# An antibody Fv against acetyl-coenzyme A synthetase

Our target was acetyl-coenzyme A synthetase, the enzyme that makes acetyl-CoA from acetate. The sequence, possibly a single domain, was: MDDVIKSSGYRIGPFEVESALMEHPAVLECAVTPVPDPARGQAIKATVVLTKEYSPSEELIKELQVYVKKATAPYKYPRIIEFTEALPKTVSGKIKRAVIRERDRLAYEQLS

The site spread over strands, loops and helices, including the helix at the C-terminus, and it mixed hydrophobic side chains with charged ones.

The starting antibody Fv was: VH: QVQLQQSDAELVKPGASVKISCKASGYDFTSYFHHWAKQKPEQGLEWIGYILPSLILFKYNEKFKGKATLTADKSSSTAYMQLNSLTSEDSAVYFCKRSPRDHWGQGTTLTVSS VL: DIQMTQSPASLSVSVGETVTITCRASENVGKYLAWYQQKQGKSPQLLVYAASNLGDGVPSRFSGSGSGTQYSLKINSLQSEDFGSYYCQHLTLISATFGGGTRLEIK

Predicted starting complex, target first:
Amino acid sequence: MDDVIKSSGYRIGPFEVESALMEHPAVLECAVTPVPDPARGQAIKATVVLTKEYSPSEELIKELQVYVKKATAPYKYPRIIEFTEALPKTVSGKIKRAVIRERDRLAYEQLS
Amino acid sequence: QVQLQQSDAELVKPGASVKISCKASGYDFTSYFHHWAKQKPEQGLEWIGYILPSLILFKYNEKFKGKATLTADKSSSTAYMQLNSLTSEDSAVYFCKRSPRDHWGQGTTLTVSS
Amino acid sequence: DIQMTQSPASLSVSVGETVTITCRASENVGKYLAWYQQKQGKSPQLLVYAASNLGDGVPSRFSGSGSGTQYSLKINSLQSEDFGSYYCQHLTLISATFGGGTRLEIK
């Protein structure tokens, strides 16, 4: 993935974070995208499709975050994890990360 | 007309759990964030967390992790907050709110009394 | 976590006066700052979102301003219905924090 995330002065490749998440048995597939974070520039968000053995929970979020910290670096963990039944994809099966980014940007504009 | 109707006041014993509801009407429940906040008598507001029902997206204030559990029932357009292991420190008014274009529920008073 | 320091904690003023309430964030919160009004015994109501945009139905005597870590709510020509408590809130997908509140009382 070529879309660099700029957080706290670091340049973070989404693929490295995605690859780390994919190592965890709970993760069937995922997409890593940036979200606005005025203090850091951007923050890392992961959108995760779970395997059937796992359910969304705060405990699982923490577990995934700890795993990514250990597998990569303390500054590369996703600060936000969203769970979904399916990722948005093109007709050829490529994940549409731009759709995820736009949805999140709109949500931020509407948080109030 | 947008409305969030919260469940009635609760009087409970220490150690119990309670589940407070927030029934939404007049809008597409699944497309809005629903937040919860705590306010002790004569005190300020504390944010507890949010949930976005169209996505499985939620976030908790660290202070309330393990204390509060937020859920949403799309079929009934109702957000829920469960509070566990209640103590007198949990006695407060709890508000739900949607965002954007904020609307607040009327508040639910929880009294934890031994 | 981001801390929101709101000042003053309380203020006694007369109808017709102009009031400014401030909110300082421990780190940059950008435009992700809102102001709420809460009358005693009632739910909070949105006044300002995105630092400077008035909520629906909010009188033009209210205005929000600021950026970075410093934000203000200004109330021109106070009316009797303006007395109550005011809160700032930082809110993003990552975190949310209310300020400590300002109680606005009639002098």
């Amino acid at each position: 993935m070529d879309d660099v995330i700029k957080s706290s002065g670091y340049r973070i490749g989404p693929f490295e974070v995605e690859s780390a998440l994919m190592e965890h048995p709970a993760v069937l597939e995922c997409a890593v995208t940036p979200v606005p974070d005025p203090a850091r520039g951007q923050a890392i968000k992961a959108t995760v499709v779970l395997t059937k053995e796992y359910s969304p929970s705060e405990e699982l979020i923490k577990e995934l975050q700890v795993y990514v910290k250990k597998a990569t670096a303390p500054y590369k963990y996703p600060r936000i994890i969203e769970f979904t039944e399916a990722l948005p994809k093109t007709v050829s099966g490529k994940i549409k990360r731009a759709v995820i980014r736009e949805r999140d940007r709109l949500a931020y504009e509407q948080l109030s | 007309q947008v409305q969030l109707q919260q469940s009635d006041a609760e009087l409970v014993k220490p150690g119990a759990s309670v589940k407070i509801s927030c029934k939404a009407s007049g809008y597409d429940f699944t497309s809005y964030f629903h937040h919860w906040a705590k306010q002790k008598p004569e005190q300020g507001l504390e944010w507890i967390g949010y949930i976005l029902p169209s996505l499985i997206l939620f976030k908790y204030n660290e202070k309330f992790k393990g204390k509060a559990t937020l859920t949403a029932d799309k079929s009934s357009s109702t957000a829920y907050m469960q509070l566990n292991s209640l103590t007198s420190e949990d006695s407060a008014v709890y508000f739900c709110k949607r965002s954007p274009r904020d609307h607040w529920g009327q508040g639910t008073t929880l009294t934890v009394s031994s | 976590d981001i801390q929101m320091t709101q000042s003053p904690a309380s203020l006694s003023v007369s109808v017709g006066e102009t009031v400014t309430i401030t909110c300082r964030a421990s780190e940059n919160v950008g435009k992700y700052l809102a102001w709420y009004q809460q009358k005693q015994g009632k739910s909070p109501q949105l006044l300002v979102y995105a630092a400077s945009n008035l909520g629906d139905g909010v009188p033009s005597r209210f205005s929000g301003s600021g950026s970075g870590t410093q934000y203000s709510l200004k109330i021109n020509s106070l009316q009797s219905e303006d007395f109550g408590s005011y809160y700032c809130q930082h809110l993003t997908l990552i975190s949310a924090t209310f300020g400590g509140g300002t109680r606005l009382e009639i002098k």

Every structure and outcome here was predicted, with no affinity measurement behind it. I'll mark the binder's heavy and light chains with H: and L: and leave target residues bare. Numbering is sequential along each chain.

At the start, CDR-H2 lay against P56 to I61 and the strand carrying E82 and F83. CDR-L1 met P38 and A39, CDR-L3 reached I80 and Y108, and CDR-H1 and CDR-H3 faced the C-terminal helix. At each step, a script mutated the parent sequence, meaning the best design so far.

## The P38 loop and the C-terminal helix

Step 1 was L:N28Y/L:L91F/L:L93G. L:N28 had rested on P38 and shared a backbone hydrogen bond with A39, L:L91 had touched L111, and L:L93 had sat among I80, Y108 and L111. The variant ranked far lower and was dropped. It could not be placed reliably on the target, so I have no new contacts to offer. Losing a leucine from a hydrophobic patch was one possible cause.

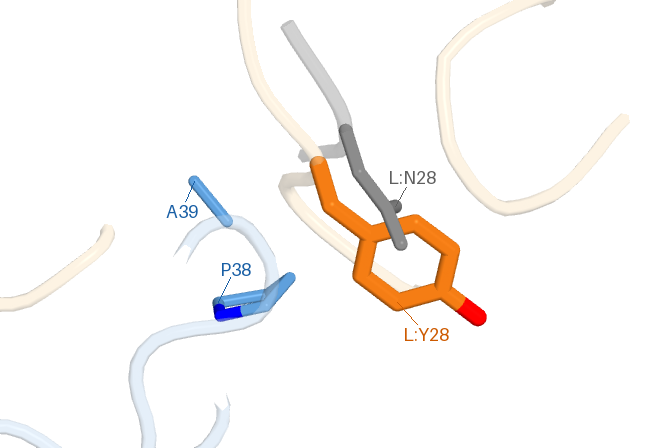
L:N28Y near P38 and A39, overlaid on the parent's pose, with the old side chain gray, the new one orange and target residues blue. In every panel, a dashed line is a polar contact in that particular model; only those that persist from model to model count as bonds in the text.

Step 2 brought H:S31E/H:P100K. H:S31 had made no consistent contact, while H:P100 had leaned on Q110. The calculation favored the pair, which became the parent sequence. Both new residues hydrogen-bonded to Q110 through their backbones, and H:S99 also engaged Q110, although H:F33 lost L111. Proline has no backbone NH and restricts a loop's shape, so removing it may have helped, but neither mutation was tested alone.

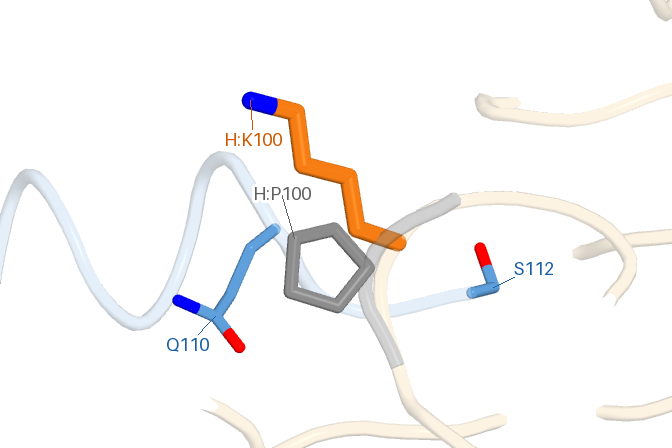
H:P100K beside the target's Q110 and S112.

## CDR-L3 and the surface around I80

In step 3 came H:L55V/L:V29P/L:I94N. H:L55 had contacted E82, L:V29 had grazed P38, and L:I94 had lain against D37 and I80. The predicted effect was strongly negative. The valine and proline kept the old contacts, and L:N94 hydrogen-bonded to D37 and touched R79 and I80, but L:N28 no longer packed against P38. A polar group beside I80 could have been costly, as could a proline within CDR-L1.

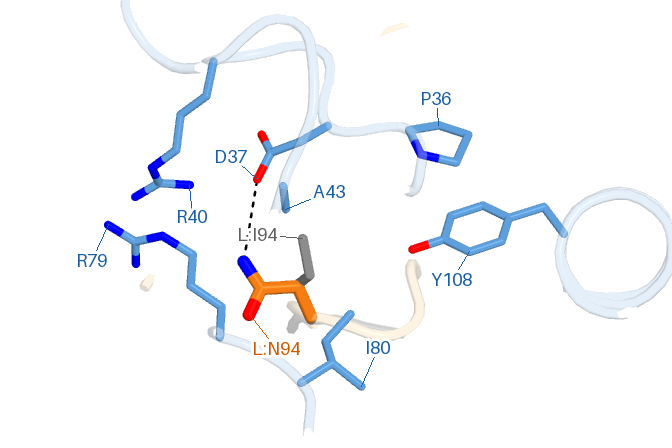
L:I94N with D37, R79 and I80 nearby.

Step 4 was H:Y32H/L:I94Y, replacing a tyrosine that touched Q110 and that same isoleucine on D37 and I80. This was expected to be a much weaker binder. H:H32 still met Q110, and L:Y94 added a hydrogen bond to D37, but H:F33 and H:S99 lost contacts with Q110. That loosening may have outweighed the gains, which included a salt bridge from L:E27 to R40.

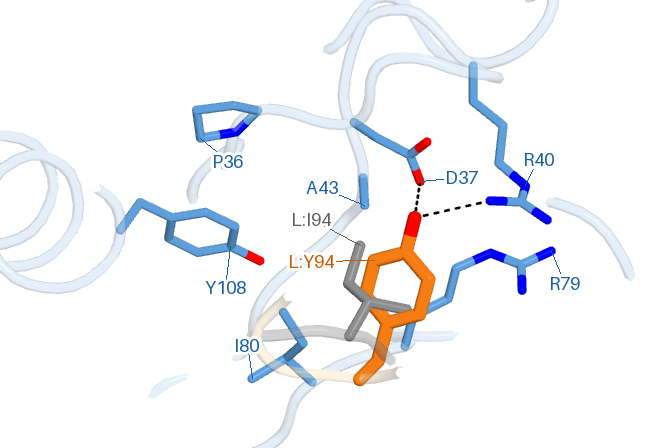
L:I94Y among D37, R40 and I80.

Step 5 combined H:K100S/L:N28Q/L:L93F. The old residues had held Q110, the P38 and A39 pair, and the I80 and Y108 patch, respectively. The design ranked lower. H:S100 preserved the Q110 contacts, and L:F93 reached further, to V35, K45, D104, A107 and L111. L:Q28, however, lost the hydrogen bonds to P38 and A39. Perhaps those bonds mattered more, or the ring crowded its neighbors.

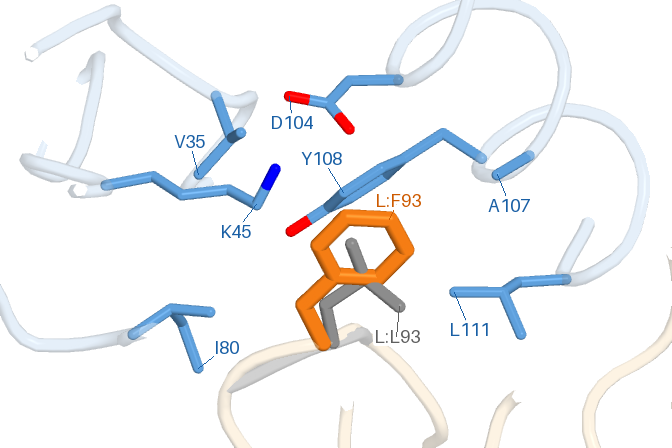
L:L93F surrounded by K45, I80, D104 and Y108.

Step 6 made a single mutation, L:L93E, at the leucine lying on I80 and Y108. The calculation strongly disfavored it and gave no trustworthy binding geometry. Here we can assign the effect to one position. Most likely, this hydrophobic patch could not repay the cost of stripping water from a carboxylate.

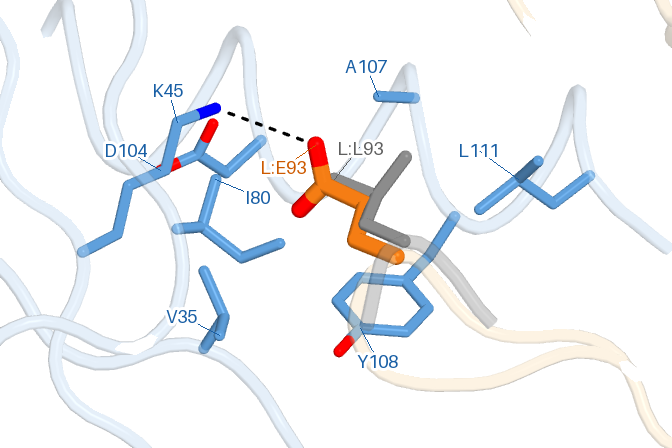
L:L93E near I80, Y108 and L111.

Step 7, H:E31S/H:K100P/L:L93R, reverted both heavy-chain residues bonded to Q110 and put a positive charge in place of the leucine on I80 and Y108. It ranked far lower, again without a dependable pose. The reversions undid an earlier gain, so arginine cannot take all the blame, but the result fitted a patch that tolerated neither charge.

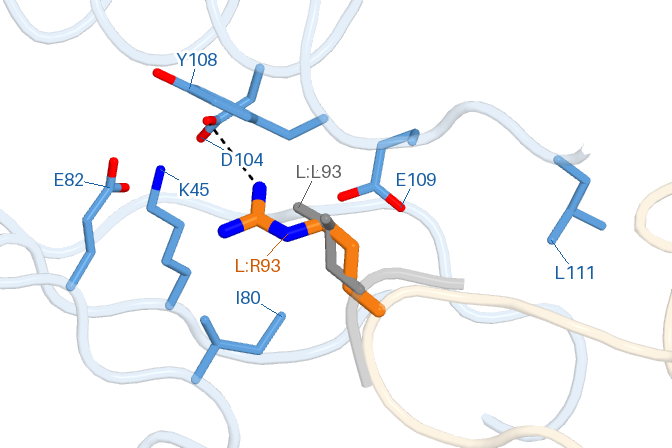
L:L93R with I80, E82, D104 and Y108.

Step 8 was H:R101K/L:T92S/L:I94F. H:R101 had shared a backbone hydrogen bond with S112, L:T92 had pressed on Y108, and L:I94 on D37 and I80. The predicted effect was large and negative, leaving the step 2 design as the parent sequence. L:F94 added V35, A43 and R79, while H:K101 and L:S92 only skimmed the target. The bulkier ring may have shifted the fit, or the other mutations may have surrendered useful contacts.

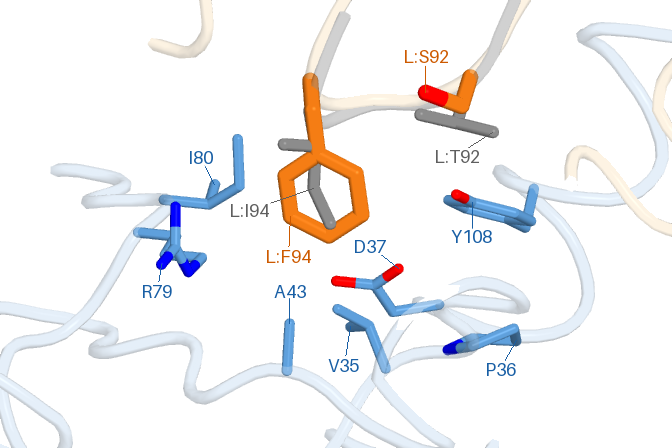
L:T92S/L:I94F facing D37, I80 and Y108.

## CDR-H2 and the F83 strand

That takes us to step 9, H:L55Y/H:I56E. H:L55 had touched E82, and H:I56 had packed against P56 and F83 while pairing with the F83 backbone. The variant was expected to be a far weaker binder. H:Y55 reached E82 and R103, but H:E56 lost both P56 and the backbone bond. I suspect the glutamate, a charge set against nonpolar rings, though it was not isolated.

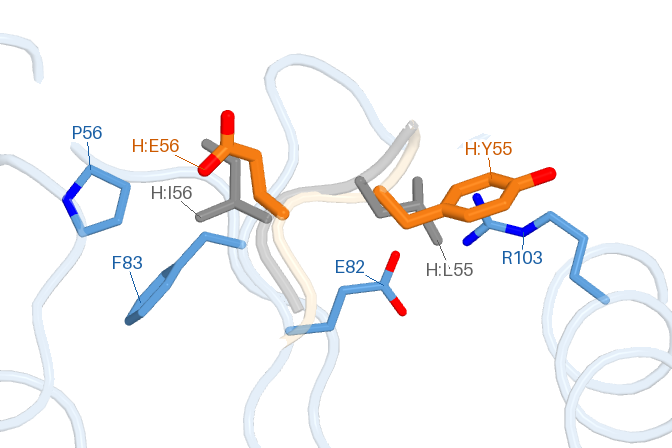
H:L55Y/H:I56E opposite P56, E82, F83 and R103.

Step 10 introduced H:L52Y/H:S54G/L:L91N. Neither heavy-chain residue had touched the target consistently, and L:L91 had rested on L111. This design ranked higher and became the parent sequence. H:Y52 just brushed Q110, H:G54 made no lasting contact, and L:N91 stayed on L111. Elsewhere, H:F33 regained L111 and L:E27 formed a salt bridge with R40. The mutated residues' own contacts explained little, so the benefit may have come through loop shape.

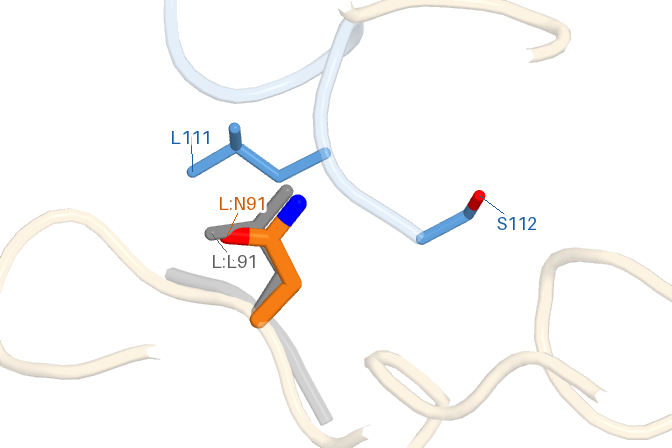
L:L91N next to L111 and S112.

Step 11 exchanged isomers with H:I56L, at the residue holding P56 and F83. The calculation disfavored it. Leucine kept F83 and the backbone bond but lost P56, even as H:F58 picked up both residues. Since hydrophobicity hardly changed, shape probably mattered: isoleucine branches closer to the backbone and seemed to fit better here.

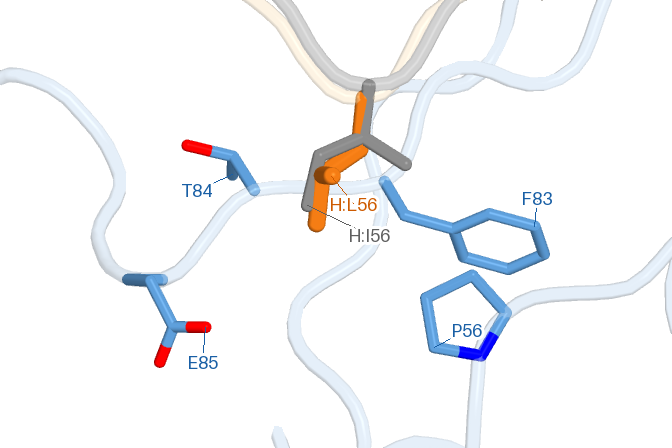
H:I56L alongside P56, F83 and T84.

## The E58 helix and the light-chain contacts

Step 12 was H:F58I/L:V29L/L:I94F. H:F58 had covered S57, E58 and I61, L:V29 had grazed P38, and L:I94 had met D37, R79 and I80. The variant ranked much lower. H:I58 scarcely reached E58, L:L29 still grazed P38, and L:F94 added A43, while L:N28 lost its backbone bond to A39. Damage on either chain could have accounted for the result.

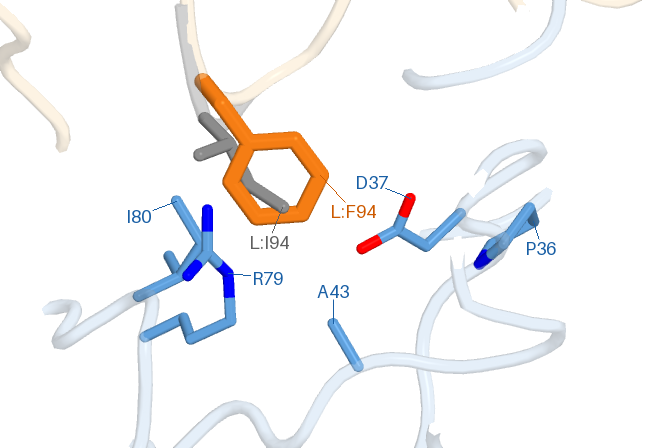
L:I94F amid D37, A43, R79 and I80.

Step 13, L:Y49F, removed the hydroxyl from a framework tyrosine in glancing contact with S112. The predicted effect was about neutral, and the parent sequence stayed. Phenylalanine made the same faint contact, suggesting that the hydroxyl had contributed little.

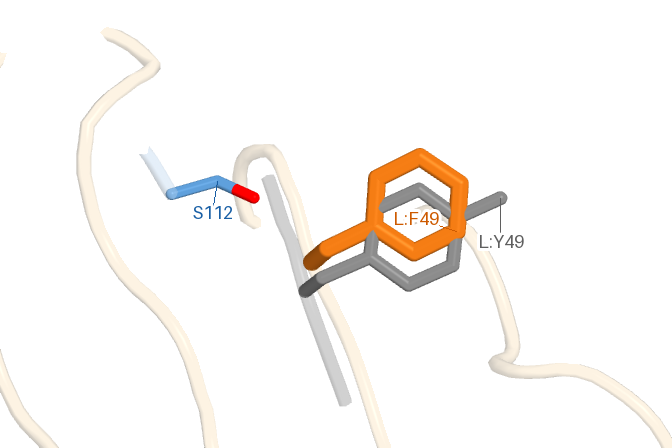
L:Y49F near the target's S112.

Step 14, L:N91G, took away a side chain that lay on L111. The ranking was essentially unchanged, and the mutation was not kept. Glycine only brushed L111 and S112, so side-chain packing at this position appeared dispensable.

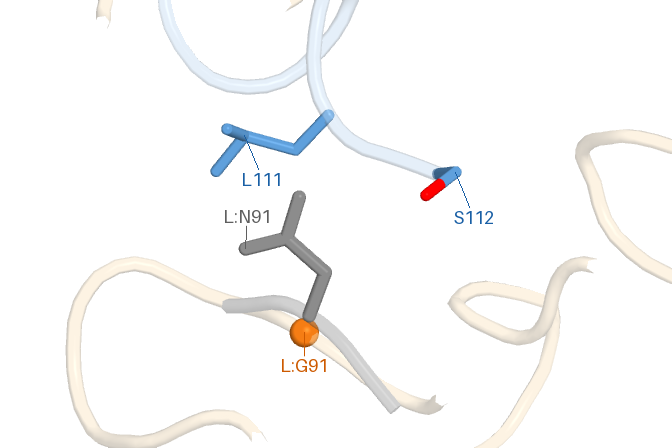
L:N91G with L111 and S112 in view.

Step 15 tested H:F58I alone, replacing the ring over S57, E58 and I61. This was expected to be a much weaker binder. Isoleucine made no stable contact, and H:F33 lost its packing on Q110. Being hydrophobic was apparently insufficient without the ring's reach and flat face. This mutation could by itself have explained step 12.

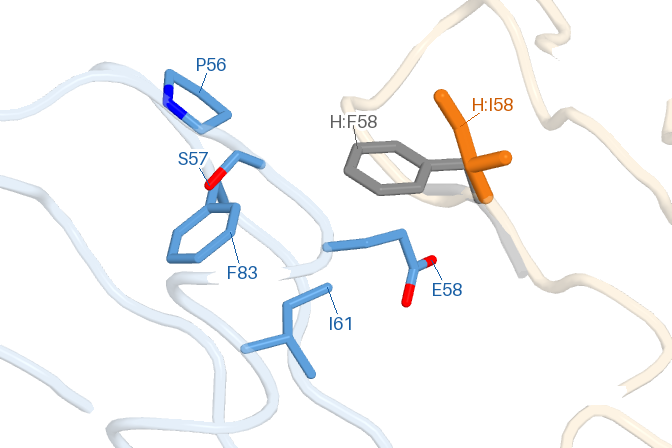
H:F58I across from S57, E58 and I61.

Step 16 paired L:V29I/L:I94L, where valine had skimmed P38 and isoleucine had contacted D37, R79 and I80. The predicted effect was negative. L:I29 remained marginal, and L:L94 lost D37, although L:K31, L:Y32 and L:A50 gained S112. Isoleucine's shape may have suited position 94, but that position was never mutated alone.

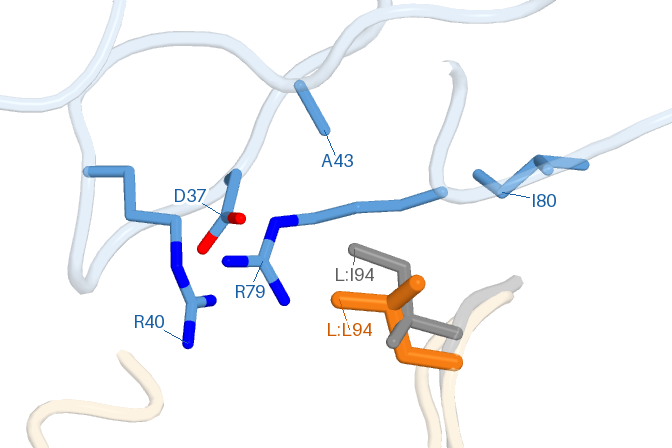
L:I94L beside D37, R79 and I80.

## The strand and helix faces of the site

Step 17 was H:I56F/H:S99T/L:Y32F. H:I56 had held P56 and F83, H:S99 had hydrogen-bonded to Q110, and L:Y32 had touched P38, Y108 and L111. The calculation strongly disfavored the combination. H:T99 and L:F32 kept those contacts and added L111 and S112, respectively, while H:F33 lost its packing on Q110. H:F56 retained its packing but lost the backbone bond to F83, perhaps because the ring held the backbones apart.

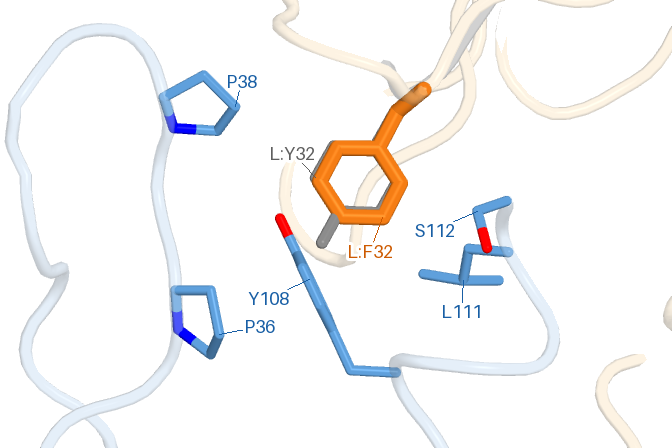
L:Y32F among P38, Y108, L111 and S112.

Step 18 made H:L55R, at a leucine then lying against E82 and R103. The variant was expected to be a stronger binder and became the parent sequence. Arginine preserved that packing and formed salt bridges with E82 and D104. Its long stem probably stood in for leucine, while attraction to the acids outweighed repulsion from nearby K45.

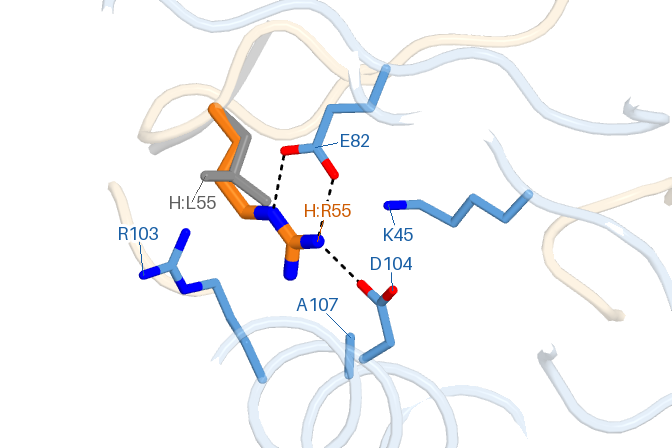
H:L55R with K45, E82, R103 and D104.

## The interface as a whole

The step 18 design was the best overall and ranked far higher than the start. It carried H:S31E/H:L52Y/H:S54G/H:L55R/H:P100K/L:L91N, and its interface was predicted with confidence.

Its sequence was: VH: QVQLQQSDAELVKPGASVKISCKASGYDFTEYFHHWAKQKPEQGLEWIGYIYPGRILFKYNEKFKGKATLTADKSSSTAYMQLNSLTSEDSAVYFCKRSKRDHWGQGTTLTVSS VL: DIQMTQSPASLSVSVGETVTITCRASENVGKYLAWYQQKQGKSPQLLVYAASNLGDGVPSRFSGSGSGTQYSLKINSLQSEDFGSYYCQHNTLISATFGGGTRLEIK

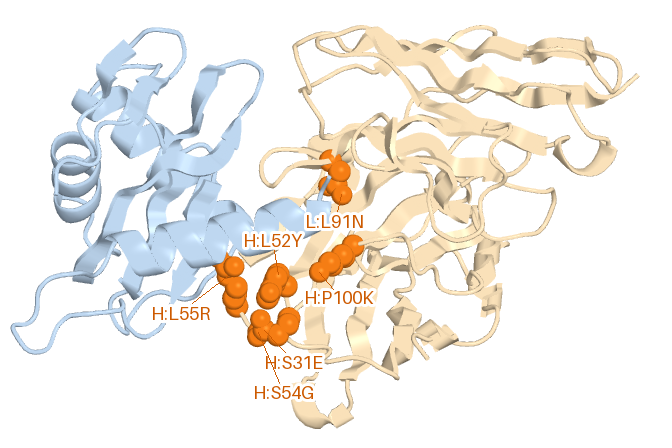
The final complex, with the target pale blue, the binder pale orange and side chains that differ from the start as orange spheres.

So what did this target want? The clearest predictions concerned CDR-H2. They favored arginine at H:55 beside E82 and D104, phenylalanine at H:58 to reach the E58 helix, and isoleucine at H:56, the only residue tried there that kept both P56 and the backbone bond to F83.

On the light chain, the predictions favored a hydrophobic leucine at L:93 against I80 and Y108. With less certainty, because the mutations came in groups, they favored isoleucine at L:94 and asparagine at L:28, along with heavy-chain hydrogen bonds to Q110 from H:E31, H:S99 and H:K100. Positions L:49 and L:91 tolerated the smaller side chains tested singly.

The calculations argued against placing charge on the hydrophobic patches, giving up backbone hydrogen bonds, and treating hydrophobic residues as interchangeable. Variants with bigger rings at L:93 or L:94 often touched more of the target and still ranked lower, so extra contact was a poor substitute for the shape and chemistry that suited each spot.